Q: What surface does this antibody Fv cover on its target, a DUF3052 domain-containing protein? These are the starting sequences.

Target: MSTSASERDMQDSASTPLDFQRGQYVQEIGYDEDVDFDLRESIEEVLEEELADDDVDDVFDAIIMWWRADDPDLTDAIVDAQTTLSTGGIIWLLTPKPNRDGHIRPADISDAAPTAGMHVTSTVSAAPDWSGYRLVGKKNYG

Antibody: VH: QVQLVQSGAEVKKPGASVKVSCKASGYTFTFFSINWVRQAPGQGLEWMGEINPYSGDTYYDEKFQGRVTMTRDTSISTAYMELSRLRSDDTAVYYCARGGSIDPFSLAYWGQGTTVTVSS VL: DIQMTQSPSFLSASVGDRVTITCRASQSISDLLAWYQQKPEKAPKRLIYKASTLDSGVPSRFSGSGSGTEFTLTISSLQPEDFATYYCQQGDDLPYTFGQGTKLEIK

Here is the predicted structure of the unmutated complex.
């Protein structure tokens, strides 16, 4: 992503708001019936490849993680997701928007990410019923 | 250009209902929440609720629960707020407002407001 | 519900003054705070989101700071067009809630 935009410069969501590029190898975690299928299709179109499911044991450039408040502990999930993530890779954490069941308070995400060794760099309206949080690892992965 | 245009002023009697419309343009209507906020004369802002136009799901502040209904018609990019069993203290300006794209938890765009007067 | 308390409720100041308005949340809301300006008979206008990010077209004399429970809006050099009512709003949890407002008047 070469440029940032203000709220008012943000165009509608017809294209994916997530910063994927052709050739990236991306894992999907937390897939269920409630995912946004149009967003998934848009991402796979950009990648020109299917998203890998959560049992693929490989190293990925990025991870998409659909997570709801009633899923397992968020901090643990972010830690676990990093086991297949390349050095410098990103996690896009997608959570239900505020008026949906399973919504996770943004403040709770801001607490969980650092505890899991990552930090939130941006937020977006990722899909009509999903908020997106861009997570990157702290410089000192240890 | 994002624009939210609301229906005109209303004068109602106690016990009646009012339905305010909010027509959106300049963006993909189903992608962003529509929030309703009211302001009684000389008073502060009071959040009433929101609707997700994609799913139709709503959340209402508990003080309006049972009296407010928020709906939308995606074919004409329009949201509606209906408040029933009106009382004189429902006299207010009613605003629709859209969530932001970069900050979906604040209200980036606002309608011009609709004055509802409830009087005998 | 998250309670938002603004202070002061009323502020009298002169053109050129530096003014500060504070907003306190009843629990931590991280940086999920927005500031709005409202002039008489007009809709509110968002000035700042995520505690400190200036919205597009907002003059640089406006700034926001804070995280957790305490937040400030500062106008570094008050201009005649800044006389208005200012509101904070938390966006961390539904229902969204506003502070009671701060009316800024010319001295």
């Amino acid at each position: 992503m070469s440029t940032s935009a203000s709220e008012r410069d943000m165009q509608d969501s017809a294209s994916t708001p997530l910063d994927f590029q052709r050739g990236q190898y991306v894992q999907e975690i937390g897939y269920d019936e409630d995912v946004d299928f149009d967003l998934r299709e848009s991402i796979e179109e950009v990648l020109e490849e299917e998203l890998a499911d959560d049992d693929v044991d490989d190293v990925f450039d990025a991870i998409i993680m659909w997570w709801r408040a009633d899923d397992p502990d968020l901090t643990d999930a972010i830690v676990d997701a990093q086991t297949t993530l390349s050095t410098g890779g990103i996690i896009w954490l997608l959570t239900p928007k505020p008026n949906r069941d399973g919504h996770i308070r943004p403040a709770d995400i801001s607490d969980a990410a650092p505890t899991a060794g990552m930090h939130v760099t941006s937020t977006v309206s990722a899909a009509p019923d999903w908020s997106g949080y861009r997570l990157v690892g702290k410089k000192n992965y240890g | 250009q994002v624009q939210l245009v609301q229906s005109g002023a209303e004068v109602k009697k106690p016990g009646a209902s009012v339905k305010v419309s909010c027509k959106a343009s300049g963006y993909t209507f189903t992608f962003f929440s529509i929030n309703w906020v009211r302001q009684a004369p000389g008073q502060g802002l009071e959040w009433m609720g929101e609707i997700n136009p994609y799913s139709g799901d709503t959340y209402y502040d508990e003080k309006f629960q049972g009296r407010v209904t928020m709906t939308r018609d995606t074919s004409i990019s329009t949201a509606y707020m209906e408040l029933s069993r009106l009382r004189s203290d429902d006299t207010a300006v009613y605003y629709c407002a859209r969530g932001g794209s970069i900050d979906p938890f604040s209200l980036a765009y606002w309608g011009q407001g609709t004055t509802v007067t409830v009087s005998s | 519900d998250i309670q938002m308390t603004q202070s002061p409720s009323f502020l009298s100041a002169s053109v050129g003054d530096r003014v500060t308005i504070t907003c306190r949340a009843s629990q931590s809301i991280s940086d999920l705070l927005a500031w709005y300006q409202q002039k008489p008979e007009k809709a509110p206008k968002r000035l700042i989101y995520k505690a400190s990010t200036l919205d597009s077209g907002v003059p640089s004399r406006f700034s926001g700071s804070g995280s957790g429970t305490e937040f400030t809006l500062t106008i570094s050099s008050l201009q005649p067009e800044d006389f208005a009512t200012y509101y904070c709003q938390q966006g961390d949890d539904l229902p969204y809630t506003f502070g009671q407002g701060t009316k800024l008047e010319i001295k």

A: It covers a strand, nearby proline-containing loops and parts of two helices. Every structure and binding effect described here is predicted rather than measured. H: and L: mark the antibody's heavy and light chains, unprefixed residues are the target's, and numbering is sequential along each chain.

Q: What does the first round, L:p.Leu94Ile, do?

A: Predicted affinity falls sharply. In CDR-L3, L:Leu94 rests against Pro98 and Asn99. Isoleucine branches closer to the backbone and may fit that loop poorly, but the variant has no reliable pose to confirm this.

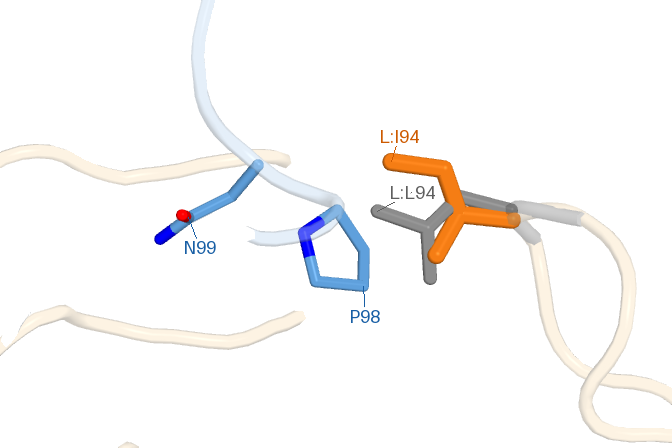
L:p.Leu94Ile laid onto the parent's pose, with the old side chain gray, the new one orange, and target residues Pro98 and Asn99 blue. Here and below, any dashes link polar atoms that lie close in one sampled model; the discussion ignores those that don't recur across predictions.

Q: What about L:p.Ile29Val with L:p.Asp92Pro?

A: Computed binding goes far down. L:Ile29 only grazes Ala107, whereas L:Asp92 forms a salt bridge with Arg105 and a hydrogen bond to the Ala107 backbone. Proline's side chain can do neither, though the pose is uncertain and the swaps aren't separated.

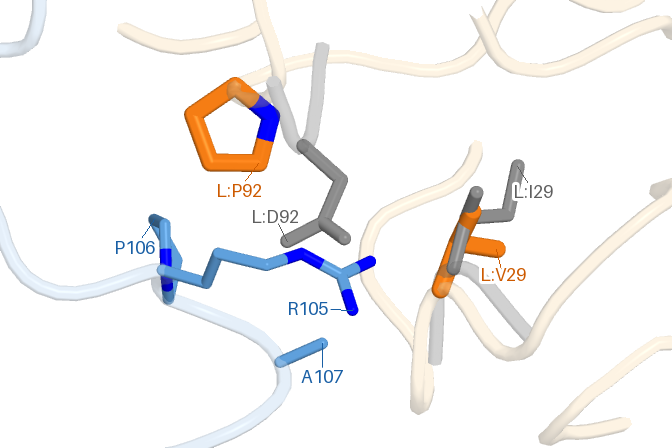
L:p.Asp92Pro and L:p.Ile29Val with Arg105, Pro106 and Ala107.

Q: And L:p.Asp92Glu alone?

A: It is expected to be a much weaker binder, with no dependable pose. Glutamate keeps the charge but adds a carbon, so reaching both Arg105 and Ala107 probably depends on length too.

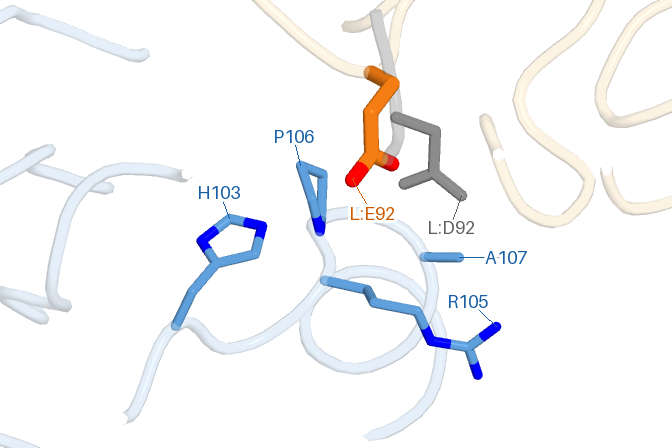
L:p.Asp92Glu with His103, Arg105, Pro106 and Ala107.

Q: How does L:p.Asp92Tyr fare?

A: Predicted affinity is far lower. The new contacts are unresolved, but a bulky neutral ring cannot replace the salt bridge to Arg105.

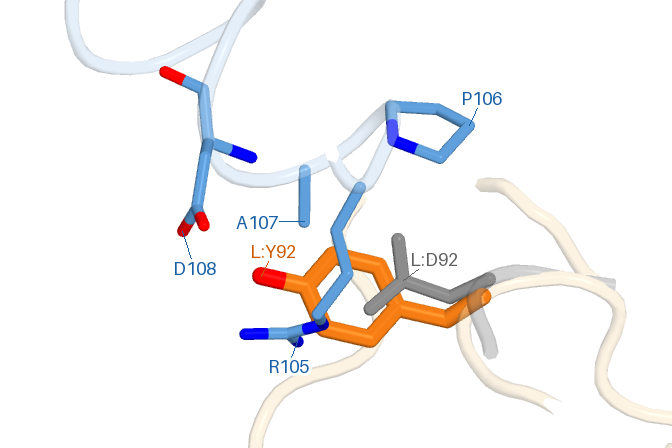
L:p.Asp92Tyr laid onto the parent's pose near Arg105, Ala107 and Asp108.

Q: And L:p.Asp92Asn?

A: It is far inferior by the score, and cannot be placed reliably. Asparagine keeps roughly aspartate's shape without its charge, suggesting that attraction to Arg105 matters.

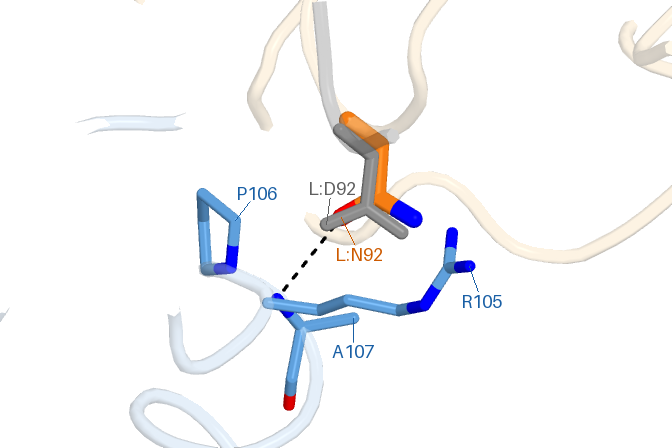
L:p.Asp92Asn with Arg105, Pro106 and Ala107.

Q: What happens with H:p.Glu50Asn in CDR-H2?

A: Computed binding drops steeply. H:Glu50 only brushes Pro98 and Asn99, and the variant's placement is uncertain, so the contacts don't explain the loss.

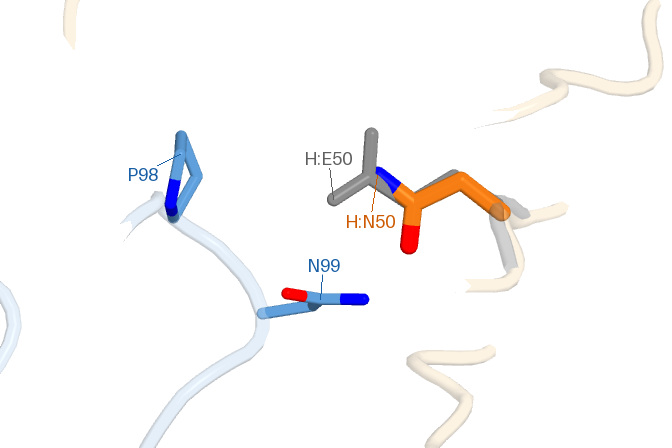
H:p.Glu50Asn laid onto the parent's pose near Pro98 and Asn99.

Q: How about H:p.Phe32Tyr with H:p.Phe105Tyr?

A: Predicted affinity falls. H:Tyr32 packs against Ser125, which phenylalanine hardly reaches. H:Tyr105 keeps the contacts with Pro98, Pro106 and Tyr133 and adds hydrogen bonds to Ser131 and Tyr133. Elsewhere, packing appears at Gln11 and Val124, while L:Leu94 loses Asn99. Extra contacts evidently guarantee no gain.

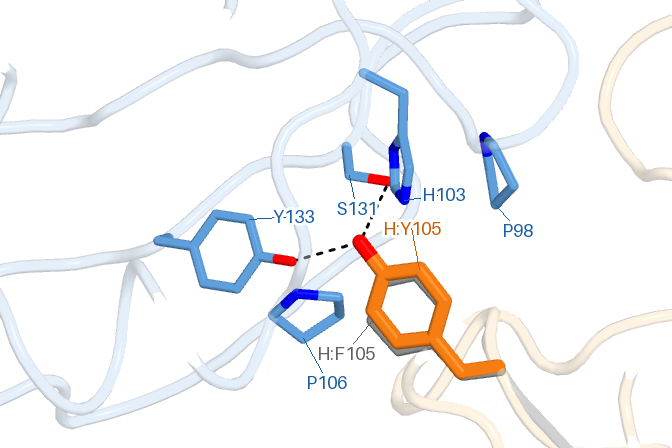
H:p.Phe105Tyr with Pro98, Pro106, Ser131 and Tyr133.

Q: What comes of H:p.Thr28Tyr with L:p.Asp92Leu?

A: A much weaker binder is expected, and no trustworthy pose emerges. H:Thr28 has no lasting target contact, while leucine removes the polar group facing Arg105 and Ala107. That is the likelier cause, though it isn't isolated.

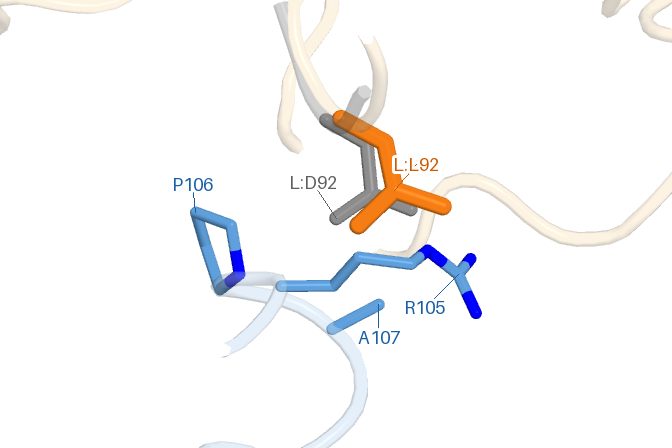
L:p.Asp92Leu laid onto the parent's pose near Arg105, Pro106 and Ala107.

Q: And L:p.Ser30Gln with L:p.Lys50His?

A: Computed binding goes down heavily. In the parent sequence, still the starting one, L:Ser30 lies against Ala107 and L:Lys50 skims Thr123. Glutamine might crowd the helix, but the pose is unsettled and either swap could be responsible.

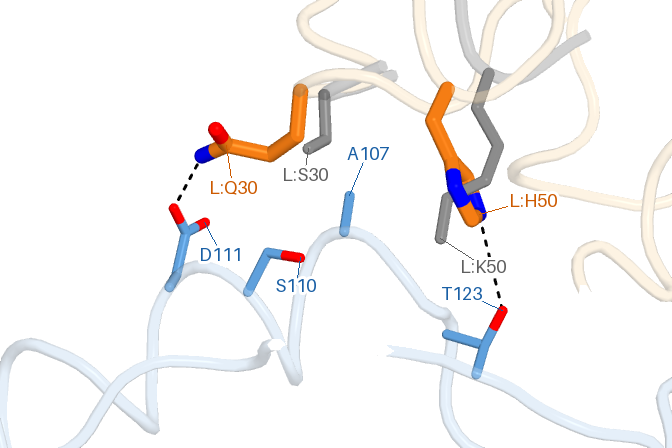
L:p.Ser30Gln and L:p.Lys50His with Ala107, Ser110, Asp111 and Thr123.

Q: What does L:p.Leu32Ile do in CDR-L1?

A: Predicted affinity rises, and this becomes the parent sequence. Both side chains sit against Pro106, and H:Pro104 now meets Val124. Isoleucine's branching may seat the antibody better on the proline ring, although the local contacts show no clear difference.

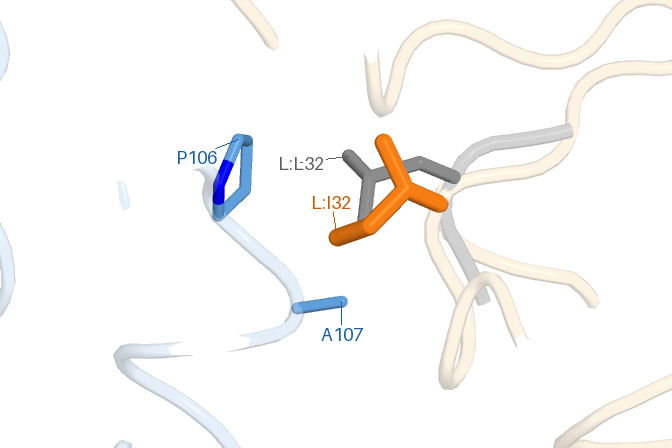
L:p.Leu32Ile with Pro106 and Ala107.

Q: On that parent, what about H:p.Phe32Ser with L:p.Asp92Tyr?

A: The pair is far inferior by the score and lacks a credible pose. It removes both a ring that now rests on Ser125 and the salt bridge to Arg105. The earlier L:Tyr92 result suggests that swap could suffice.

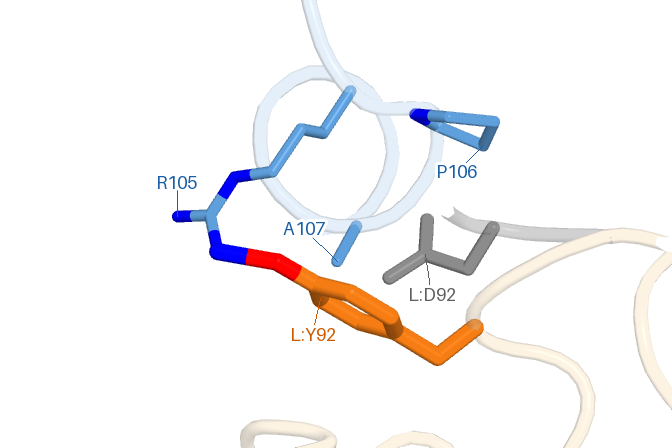
L:p.Asp92Tyr with Arg105, Pro106 and Ala107.

Q: And H:p.Ser33Tyr in CDR-H1?

A: Computed binding goes up greatly, and the swap joins the parent sequence. Serine makes no steady contact, whereas tyrosine lies against Lys97 and Pro98 and hydrogen-bonds to the Pro98 backbone. Its ring plausibly fills a gap while its hydroxyl anchors the loop. Elsewhere, H:Asp103 and H:Phe105 gain contact with Thr123, and L:Ser30 hydrogen-bonds to Asp111.

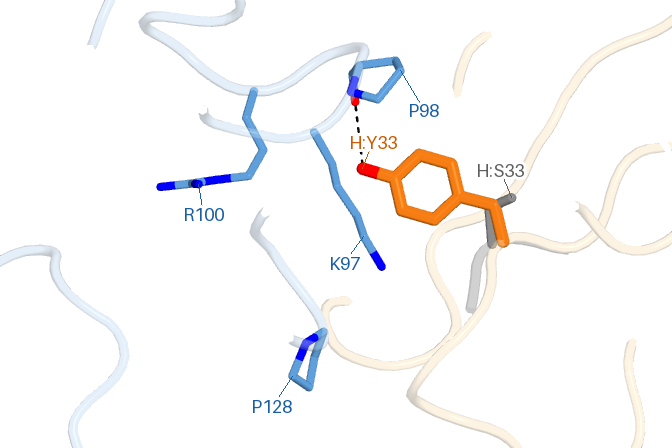
H:p.Ser33Tyr with Lys97, Pro98, Arg100 and Pro128.

Q: How does the round with H:p.Tyr59Ser and H:p.Pro104Phe go?

A: Predicted affinity is higher, and both are carried forward. H:Ser59 touches Asn99, as tyrosine does. In CDR-H3, H:Pro104 meets Thr123 and Val124, while phenylalanine spans Lys97, Pro98, Thr123 and Ser125. H:Phe104 and H:Ile102 gain backbone hydrogen bonds with Thr123, though H:Ser101 loses its bond to Ser125 and L:Leu94 leaves Asn99. Replacing proline frees a backbone NH, which may help strand pairing, but neither swap can be credited alone.

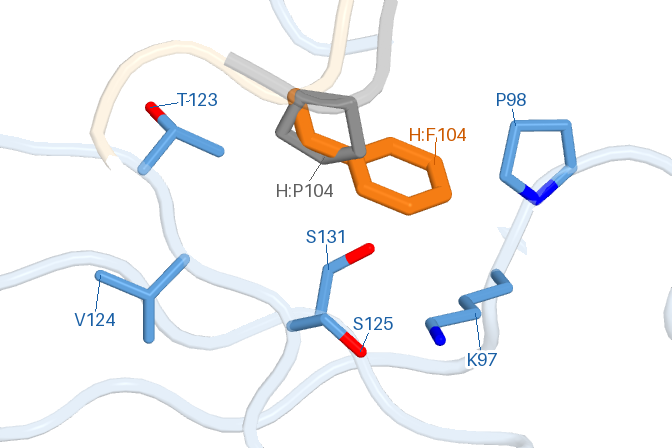
H:p.Pro104Phe with Lys97, Pro98, Thr123, Val124 and Ser125.

Q: What about H:p.Phe105Tyr by itself?

A: Computed binding is about level, so the parent sequence keeps phenylalanine. Either ring contacts Pro98, Pro106, Thr123 and Tyr133. The added hydrogen bonds to Ser131 and Tyr133 may only repay the cost of taking the hydroxyl out of water. This hints that H:Tyr32 drives the earlier paired loss, though the parents differ.

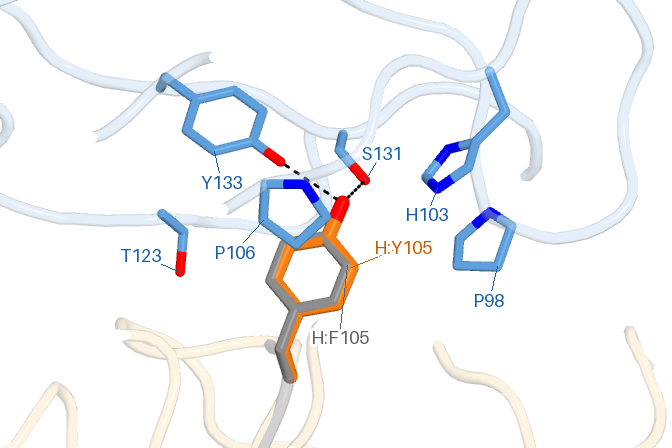
H:p.Phe105Tyr with Pro98, Pro106, Thr123, Ser131 and Tyr133.

Q: And L:p.Ile32Leu with L:p.Asp92Asn?

A: Predicted affinity is lower, so neither is kept. Leucine retains the contacts with Pro106 and Ala107. Asparagine still bonds to Ala107 but loses Arg105, as does L:Ser28. L:Asp93 picks up a salt bridge to Arg105 and H:Ser59 bonds to Asn99, perhaps softening the loss. Earlier rounds suggest both swaps cost something.

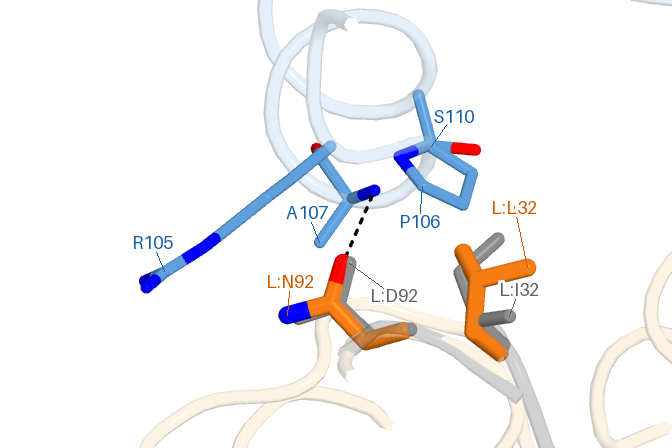
L:p.Asp92Asn and L:p.Ile32Leu with Arg105, Pro106, Ala107 and Ser110.

Q: Which design ranks highest overall?

A: The one carrying L:p.Leu32Ile, H:p.Ser33Tyr, H:p.Tyr59Ser and H:p.Pro104Phe. It is expected to be a much stronger binder than the start, and its interface is modelled with confidence.

Its sequence: VH: QVQLVQSGAEVKKPGASVKVSCKASGYTFTFFYINWVRQAPGQGLEWMGEINPYSGDTSYDEKFQGRVTMTRDTSISTAYMELSRLRSDDTAVYYCARGGSIDFFSLAYWGQGTTVTVSS VL: DIQMTQSPSFLSASVGDRVTITCRASQSISDILAWYQQKPEKAPKRLIYKASTLDSGVPSRFSGSGSGTEFTLTISSLQPEDFATYYCQQGDDLPYTFGQGTKLEIK

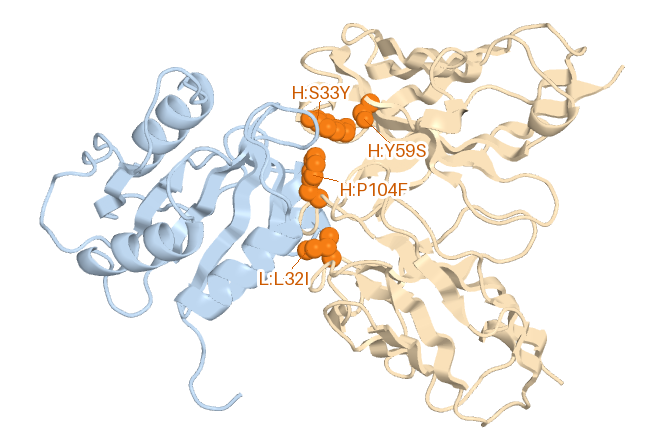
The whole final complex, with the target pale blue, the binder pale orange and side chains that differ from the start as orange spheres.

Q: What does this target want from a binder?

A: The predictions favor aromatic rings around Pro98: H:Tyr33, the largest single-swap gain, alongside H:Phe105 and H:Phe104, whose benefit is seen only together with H:Ser59. They also favor CDR-H3 backbone pairing with Thr123, isoleucine at L:32 against Pro106, and the short, negatively charged L:Asp92 at Arg105 and Ala107.

They argue against replacing L:Asp92, even conservatively, and against L:Ile94 or H:Asn50. Swaps at H:Phe32, L:Ser30 and L:Lys50 appear only in losing pairs, so that caution is less certain. A hydroxyl at H:105 brings no predicted benefit.